# Interface mutations in a minibinder against ribosomal protein uL29

A helical surface that mixes exposed aromatic rings with charged side chains poses a chemical problem: a binder must cover the rings without stranding the neighboring charges away from water or a partner. The target here, large ribosomal subunit protein uL29 from Myxococcota, presented such a site.

Target sequence: MKPEDIRGNTVEELAVLEGDLRRRLWKARFDNHTNQLDDTSTIQKLRRDLARVKTILTERRVEAANKE

Starting 80-residue minibinder: SKEEKLAALIKEVEKSLPKKQVDLIKEFIERFQAKQKEKGGKLSHDESMELVAEIMERADEKYEAEMVAALAAAAKILNQ

Co-folded model of the target and the binder:
């Protein structure tokens, strides 16, 4: 996913996306250990997307705290 | 035997994972065995992954790769 695609979501949508990406990463790792993962770059891609979502969530939570 | 393999797995993960994470692996083993008894057979890949996901929801994100590796190893032993 590109950063601009992620930033188009609300905080609530990003929280849901974070959970979904975490579960997809667990499944990709499990599939890799059972020799069922065809594309091993899937794990690195999911890690990158998850890191981007977490970074944006942190930025927005900090922004919200500063306005209060 | 399964018991010996599971004990060796636990001994190995205790070297690198905190007690909380090791306890989660032990819970996975117990729940996996309970589901096998209820079903009367091996768990499918999807059934195993469902239980993996339930355990991982409670795991420390810091140890996710190690935890999934341990759970996969345990599932393989239990489904032999």

The structures and binding effects described here, however plausible, were computed and not measured. Each variant was built on and compared with the working design, the best one up to that point. Residues belong to the binder unless identified as the target's.

## E64D/A65P

E64D/A65P rendered the binder more potent in predicted binding. At the start of helix 4, D64 kept the salt bridge to target R22 but gave up the glutamate's hydrogen bond and packing with target W26. P65, like the alanine, lay against target R29, and the backbones of M56 and A59 gained hydrogen bonds to target R22. The shorter acid may have repositioned that arginine, and proline often suits a helix's first turn, but neither effect was isolated. This variant became the working design.

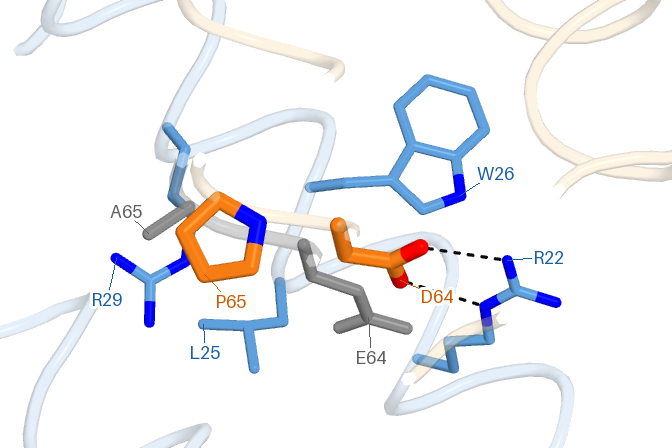
E64D/A65P near target R22, L25, W26 and R29, with old side chains in gray, new ones in orange and target residues in blue. Here and below, any dashes link polar atoms that lie close in one sampled model; the text counts only contacts that most of the models share.

## M49E/A72M

M49E/A72M seemed to hurt modelled binding badly. In helix 3, E49 retained the methionine's packing on target K27 and F30 and formed a salt bridge to that lysine, but sat near the like charge of target D31. In helix 4, M72 added target T34 to the alanine's contacts with target F30 and H33. Repulsion and partial burial of an acid may have outweighed these gains.

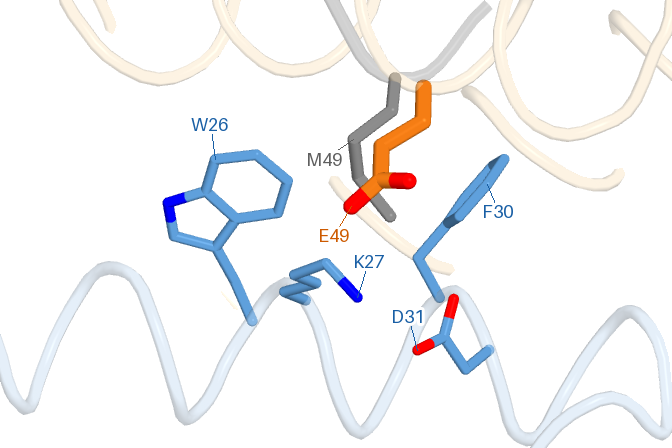
M49E beside target W26, K27, F30 and D31.

## E57K/D64N

E57K/D64N greatly weakened predicted binding. E57 in helix 3 had grazed target R23, whereas K57 made no lasting contact. N64 only brushed target R22 and W26. The arginine paired with E61 instead and lost its hydrogen bonds to the M56 and A59 backbones. Removing acids beside a basic patch was a plausible cause.

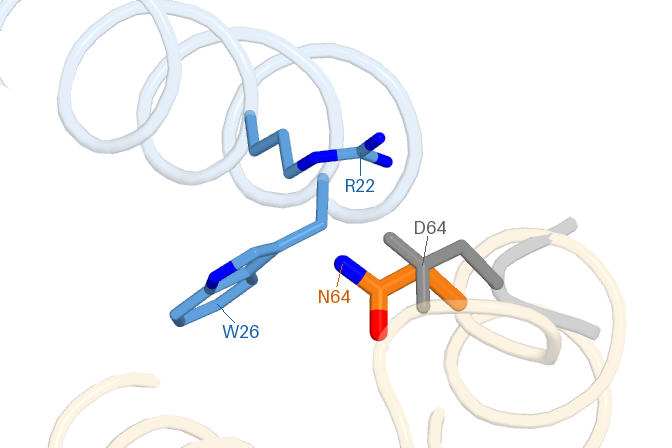
D64N beside target R22 and W26.

## D60N/A72Y

According to the model, D60N/A72Y likely diminished binding sharply. D60, in the loop before helix 4, had made only marginal contact with target R22, while A72 had rested on target F30 and H33. The variant could not be placed reliably on the target, so its contacts offered no explanation.

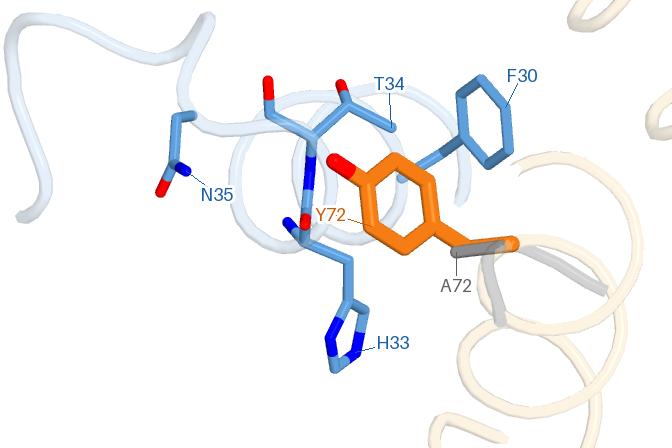
A72Y, overlaid on the earlier design's pose, near target F30, H33, T34 and N35.

## E57Y/A59E

In this binder, E57Y/A59E greatly reduced computed binding. It removed an acid at the edge of target R23 and added one at loop position 59, whose backbone had hydrogen-bonded to target R22. No dependable complex emerged, leaving the cause unresolved.

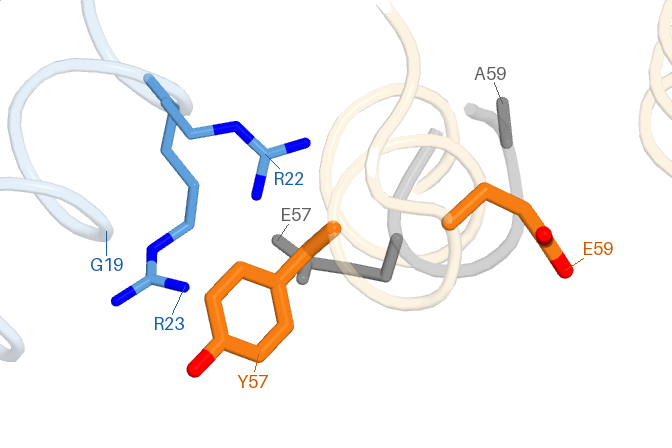
E57Y/A59E near target G19, R22 and R23.

## M49Y/A72Y

Within the binding region, M49Y/A72Y had a roughly neutral influence on predicted binding and was not retained. Y49 kept the methionine's contacts, reached target W26 and hydrogen-bonded to the backbone of target K27. Y72 added packing on target T34 and a hydrogen bond to the backbone of target H33. Target W26 gained contact with E57 and D64 but lost V52 and A53. A72Y was thus tolerable here, suggesting either that D60N drove the earlier loss or that M49Y offset a cost.

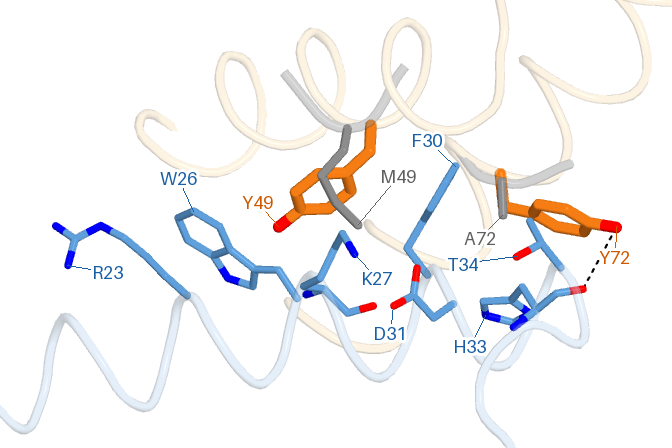
M49Y/A72Y among target R23, W26, K27, F30, D31, H33 and T34.

## P65I/A72E

P65I/A72E rendered the binder far less potent in the prediction. P65 had met target R29, and A72 target F30 and H33, but the new contacts could not be trusted. Losing proline at the helix start or setting a carboxylate against a phenyl ring could each have contributed.

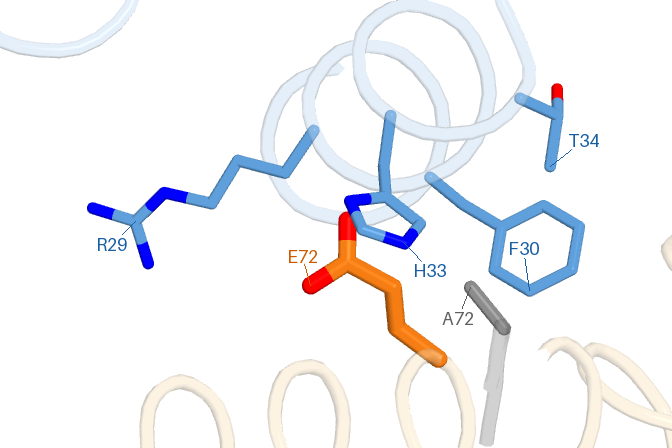
A72E near target R29, F30, H33 and T34.

## D60I/V68E

D60I/V68E appeared very harmful to modelled binding, and no reliable arrangement was found. V68 in helix 4 had nestled among target W26, R29 and F30, where a charge would probably be costly to bury. The loop also lost its aspartate near target R22, so the cause remained ambiguous.

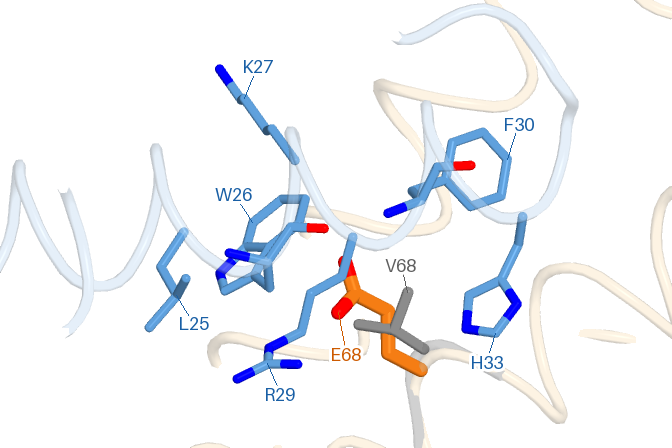
V68E, overlaid on the earlier design's pose, among target L25, W26, K27, R29, F30 and H33.

## V68F/A69E

V68F/A69E severely weakened predicted binding. F68 still met target R29 and F30 but lost target W26, and E69 only skimmed target H33, on which the alanine had packed. Target W26 exchanged V52 and A53 for M49, E57 and D64, while the M56 backbone released target R22. The ring may have fitted poorly into the valine's space.

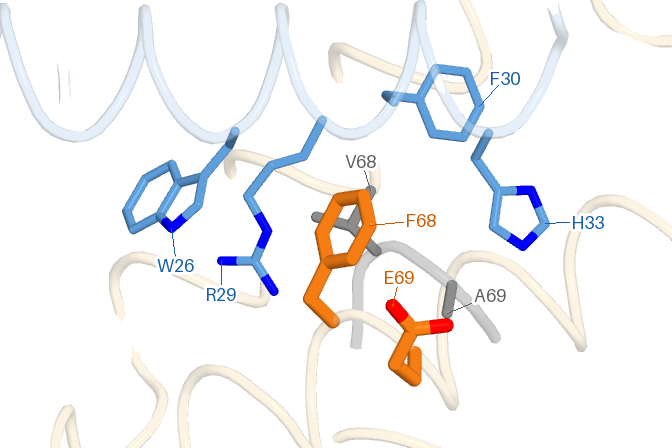
V68F/A69E beside target W26, R29, F30 and H33.

## A53N/A72R

The model indicated that A53N/A72R likely diminished binding greatly. A53 in helix 3 had touched target W26, and A72 target F30 and H33. Larger polar groups may have suited these rings poorly, although the variant's placement was too uncertain to show it.

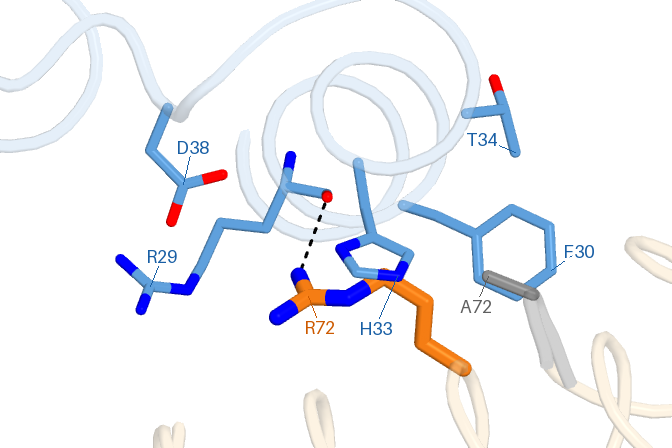
A72R near target R29, F30, H33, T34 and D38.

## E57K/A72L

In this binder, E57K/A72L reduced expected binding steeply and gave no credible complex. Lysine again replaced the acid near target R23, while leucine enlarged the side chain facing target F30 and H33. Charge repulsion would fit both E57K variants, but that mutation was never examined alone.

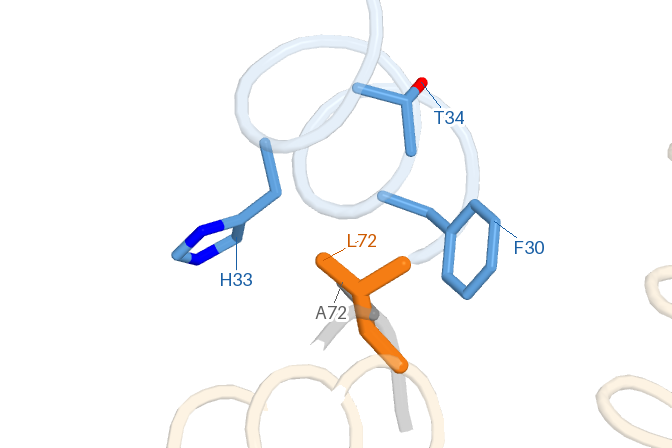
A72L near target F30, H33 and T34.

## E12D/M49F

E12D/M49F favored predicted binding to the target. Position 12 in helix 1 made no steady target contact before or after, making M49F the likelier contributor. F49 preserved packing on target K27 and F30 and extended it to target W26, plausibly covering the aromatic patch better without bringing a charge near target D31. The tryptophan lost V52 but gained packing from E57 and D64 and a hydrogen bond from the latter. Both mutations joined the working design.

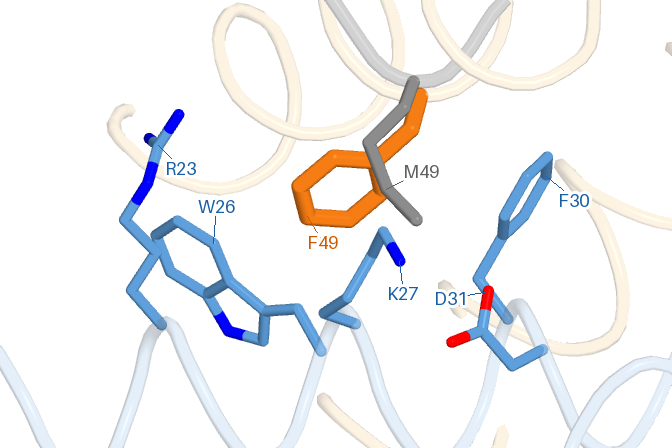
M49F among target R23, W26, K27, F30 and D31.

## P65D/A69E

P65D/A69E made the binder less potent in the model. D65 kept the proline's packing on target R29 and added salt bridges to target R29 and R47. E69 traded packing on target H33 for a hydrogen bond and also paired with target R29. These gains did not explain the decline, though exposed ion pairs often contribute little.

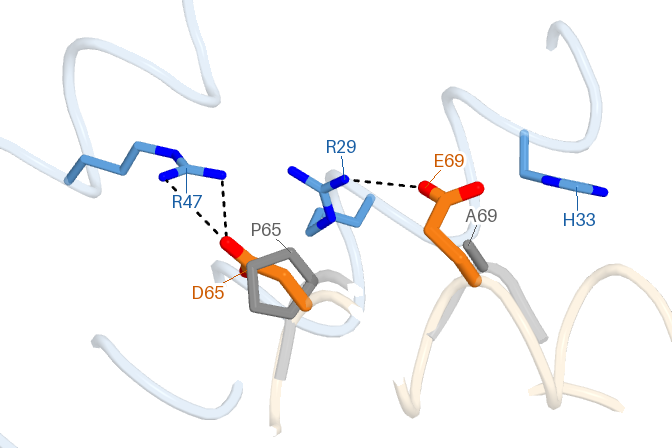
P65D/A69E beside target R29, H33 and R47.

## V68A/A69V

V68A/A69V seemed to hurt computed binding. A68 reached only target R29, losing target W26 and F30, while V69 had less contact with target H33 than the alanine had. Moving the bulk along by one residue apparently left the aromatic patch less well covered.

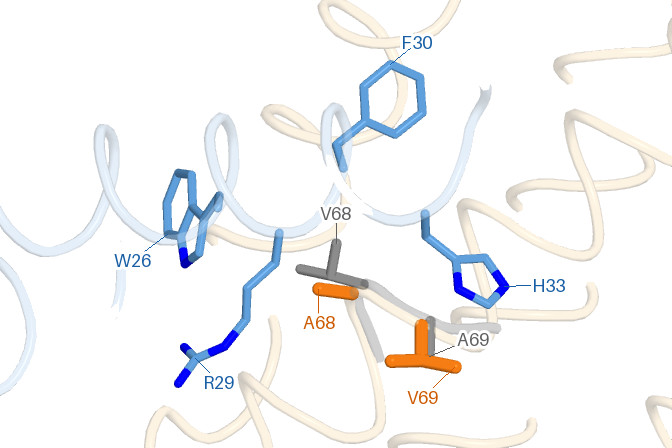
V68A/A69V beside target W26, R29, F30 and H33.

## E61N/P65D

E61N/P65D weakened predicted binding substantially. In the loop, E61 had packed on target R22 and paired with target K54, despite lying near target E18. N61 kept the packing and hydrogen-bonded to the arginine but lost the salt bridge, and the M56 backbone bond to target R22 disappeared. D65 again paired with target R29 and R47. The loop acid may have been worth its nearby repulsion.

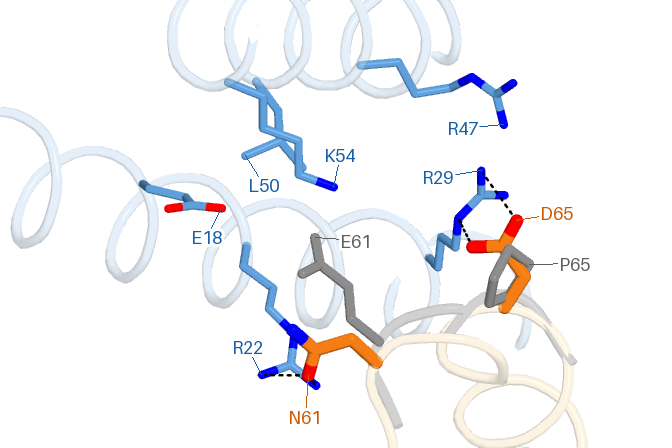
E61N/P65D among target E18, R22, R29, R47, L50 and K54.

## P65D/V68L

By the model's account, P65D/V68L likely diminished binding. D65 formed the same salt bridges, and L68 kept the valine's partners, target W26, R29 and F30. S48 gained target F30, but A69 left target H33, and the M56 and A59 backbones released target R22. Every P65D variant had fared worse, consistent with proline's rigidity mattering more than added ion pairs.

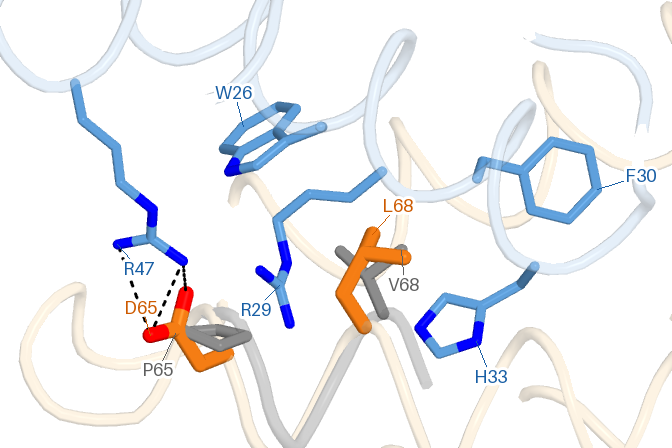
P65D/V68L near target W26, R29, F30, H33 and R47.

## A59V/A69K

In this binder, A59V/A69K did not appreciably alter predicted binding and was not carried forward. V59 kept the backbone hydrogen bond to target R22, and K69 packed on target H33 as the alanine had. The M56 backbone bond to target R22 was lost, suggesting that it was dispensable here.

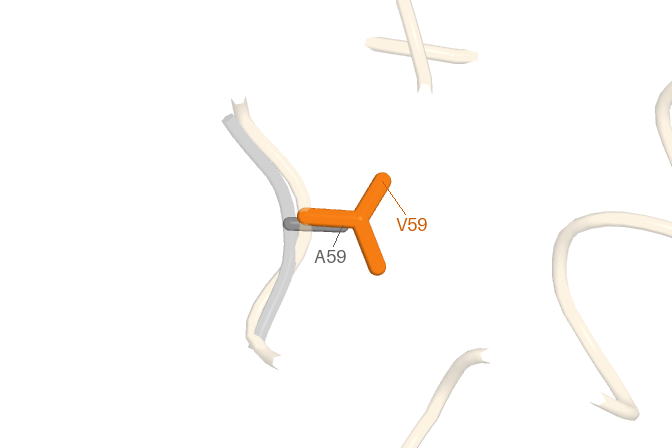
A59V, with no target residue close enough to be drawn.

## V68W/K76E

Within the binding region, V68W/K76E strongly disfavored modelled binding. W68 kept target R29 and F30 but exchanged target W26 for target H33. Farther along helix 4, K76 had hydrogen-bonded to the backbone of target H33 and packed on target T34, whereas E76 scarcely reached the histidine. H45, S48 and E61 gained contacts, but A53 lost target W26 and the M56 and A59 backbones lost target R22. Crowding and the loss of a hydrogen-bond donor were both plausible causes.

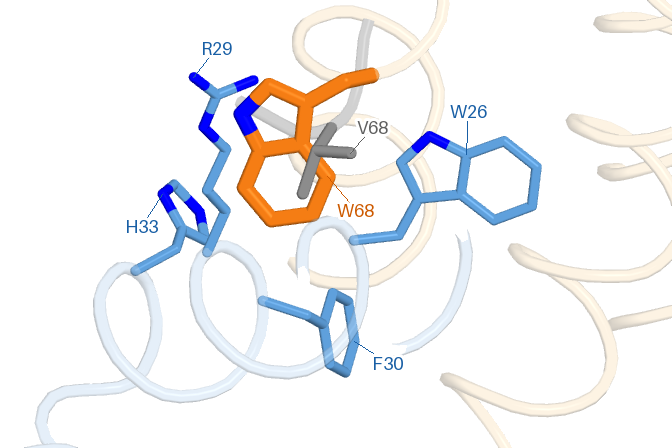
V68W beside target W26, R29, F30 and H33.

## D64W/A72F

D64W/A72F rendered the binder far less potent in predicted binding. W64 lay against target R22 and W26 without the aspartate's salt bridge or hydrogen bond, and F72 added target R29 to the alanine's partners. The binder shifted, losing the packing of H45 on target D31, V52 on target F30 and A53 on target W26. The added rings may have displaced helix 3 from its seat.

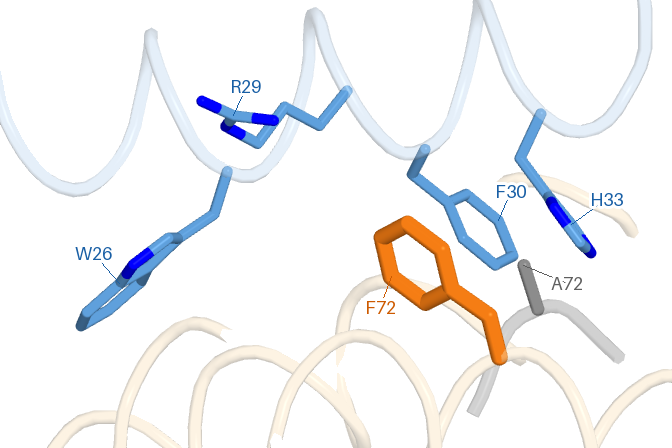
A72F near target W26, R29, F30 and H33.

## Final design: E12D/M49F/E64D/A65P

The best design overall carried E12D/M49F/E64D/A65P. It was predicted to bind far better than the starting design, and its interface was modelled with confidence.

Final sequence: SKEEKLAALIKDVEKSLPKKQVDLIKEFIERFQAKQKEKGGKLSHDESFELVAEIMERADEKYDPEMVAALAAAAKILNQ

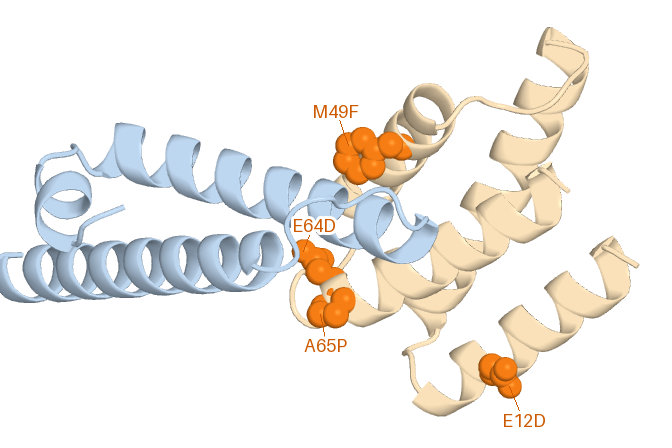
The final complex, with the target in pale blue, the binder in pale orange and side chains that differ from the start as orange spheres.

## What the predictions favored at this target

The predictions favored a close-fitting nonpolar cover over target W26 and F30: an aromatic residue at binder position 49, valine at 68, and support from V52, A53, M56 and A72. Around it, they favored acids facing the target's bases, with D64 paired to target R22, E57 to target R23 and E61 to target K54. Proline was preferred at 65, against target R29. Hydrogen bonds from H45 to target D31, K76 to the backbone of target H33, and the M56 and A59 backbones to target R22 completed the interface.

Because mutations came in pairs, the preferences at single positions remained inferences. The predictions argued against an acid at 49 or 65, removal of the acids at 57, 60, 61 or 64, and a smaller, larger or charged residue at 68. Alanine was the safest choice at 72, although tyrosine was tolerated alongside Y49, and positions 59 and 69 accepted valine and lysine together. Added salt bridges or bulk did not reliably improve predicted binding, which was best when the aromatic patch was snugly covered and the existing charge pairs were preserved.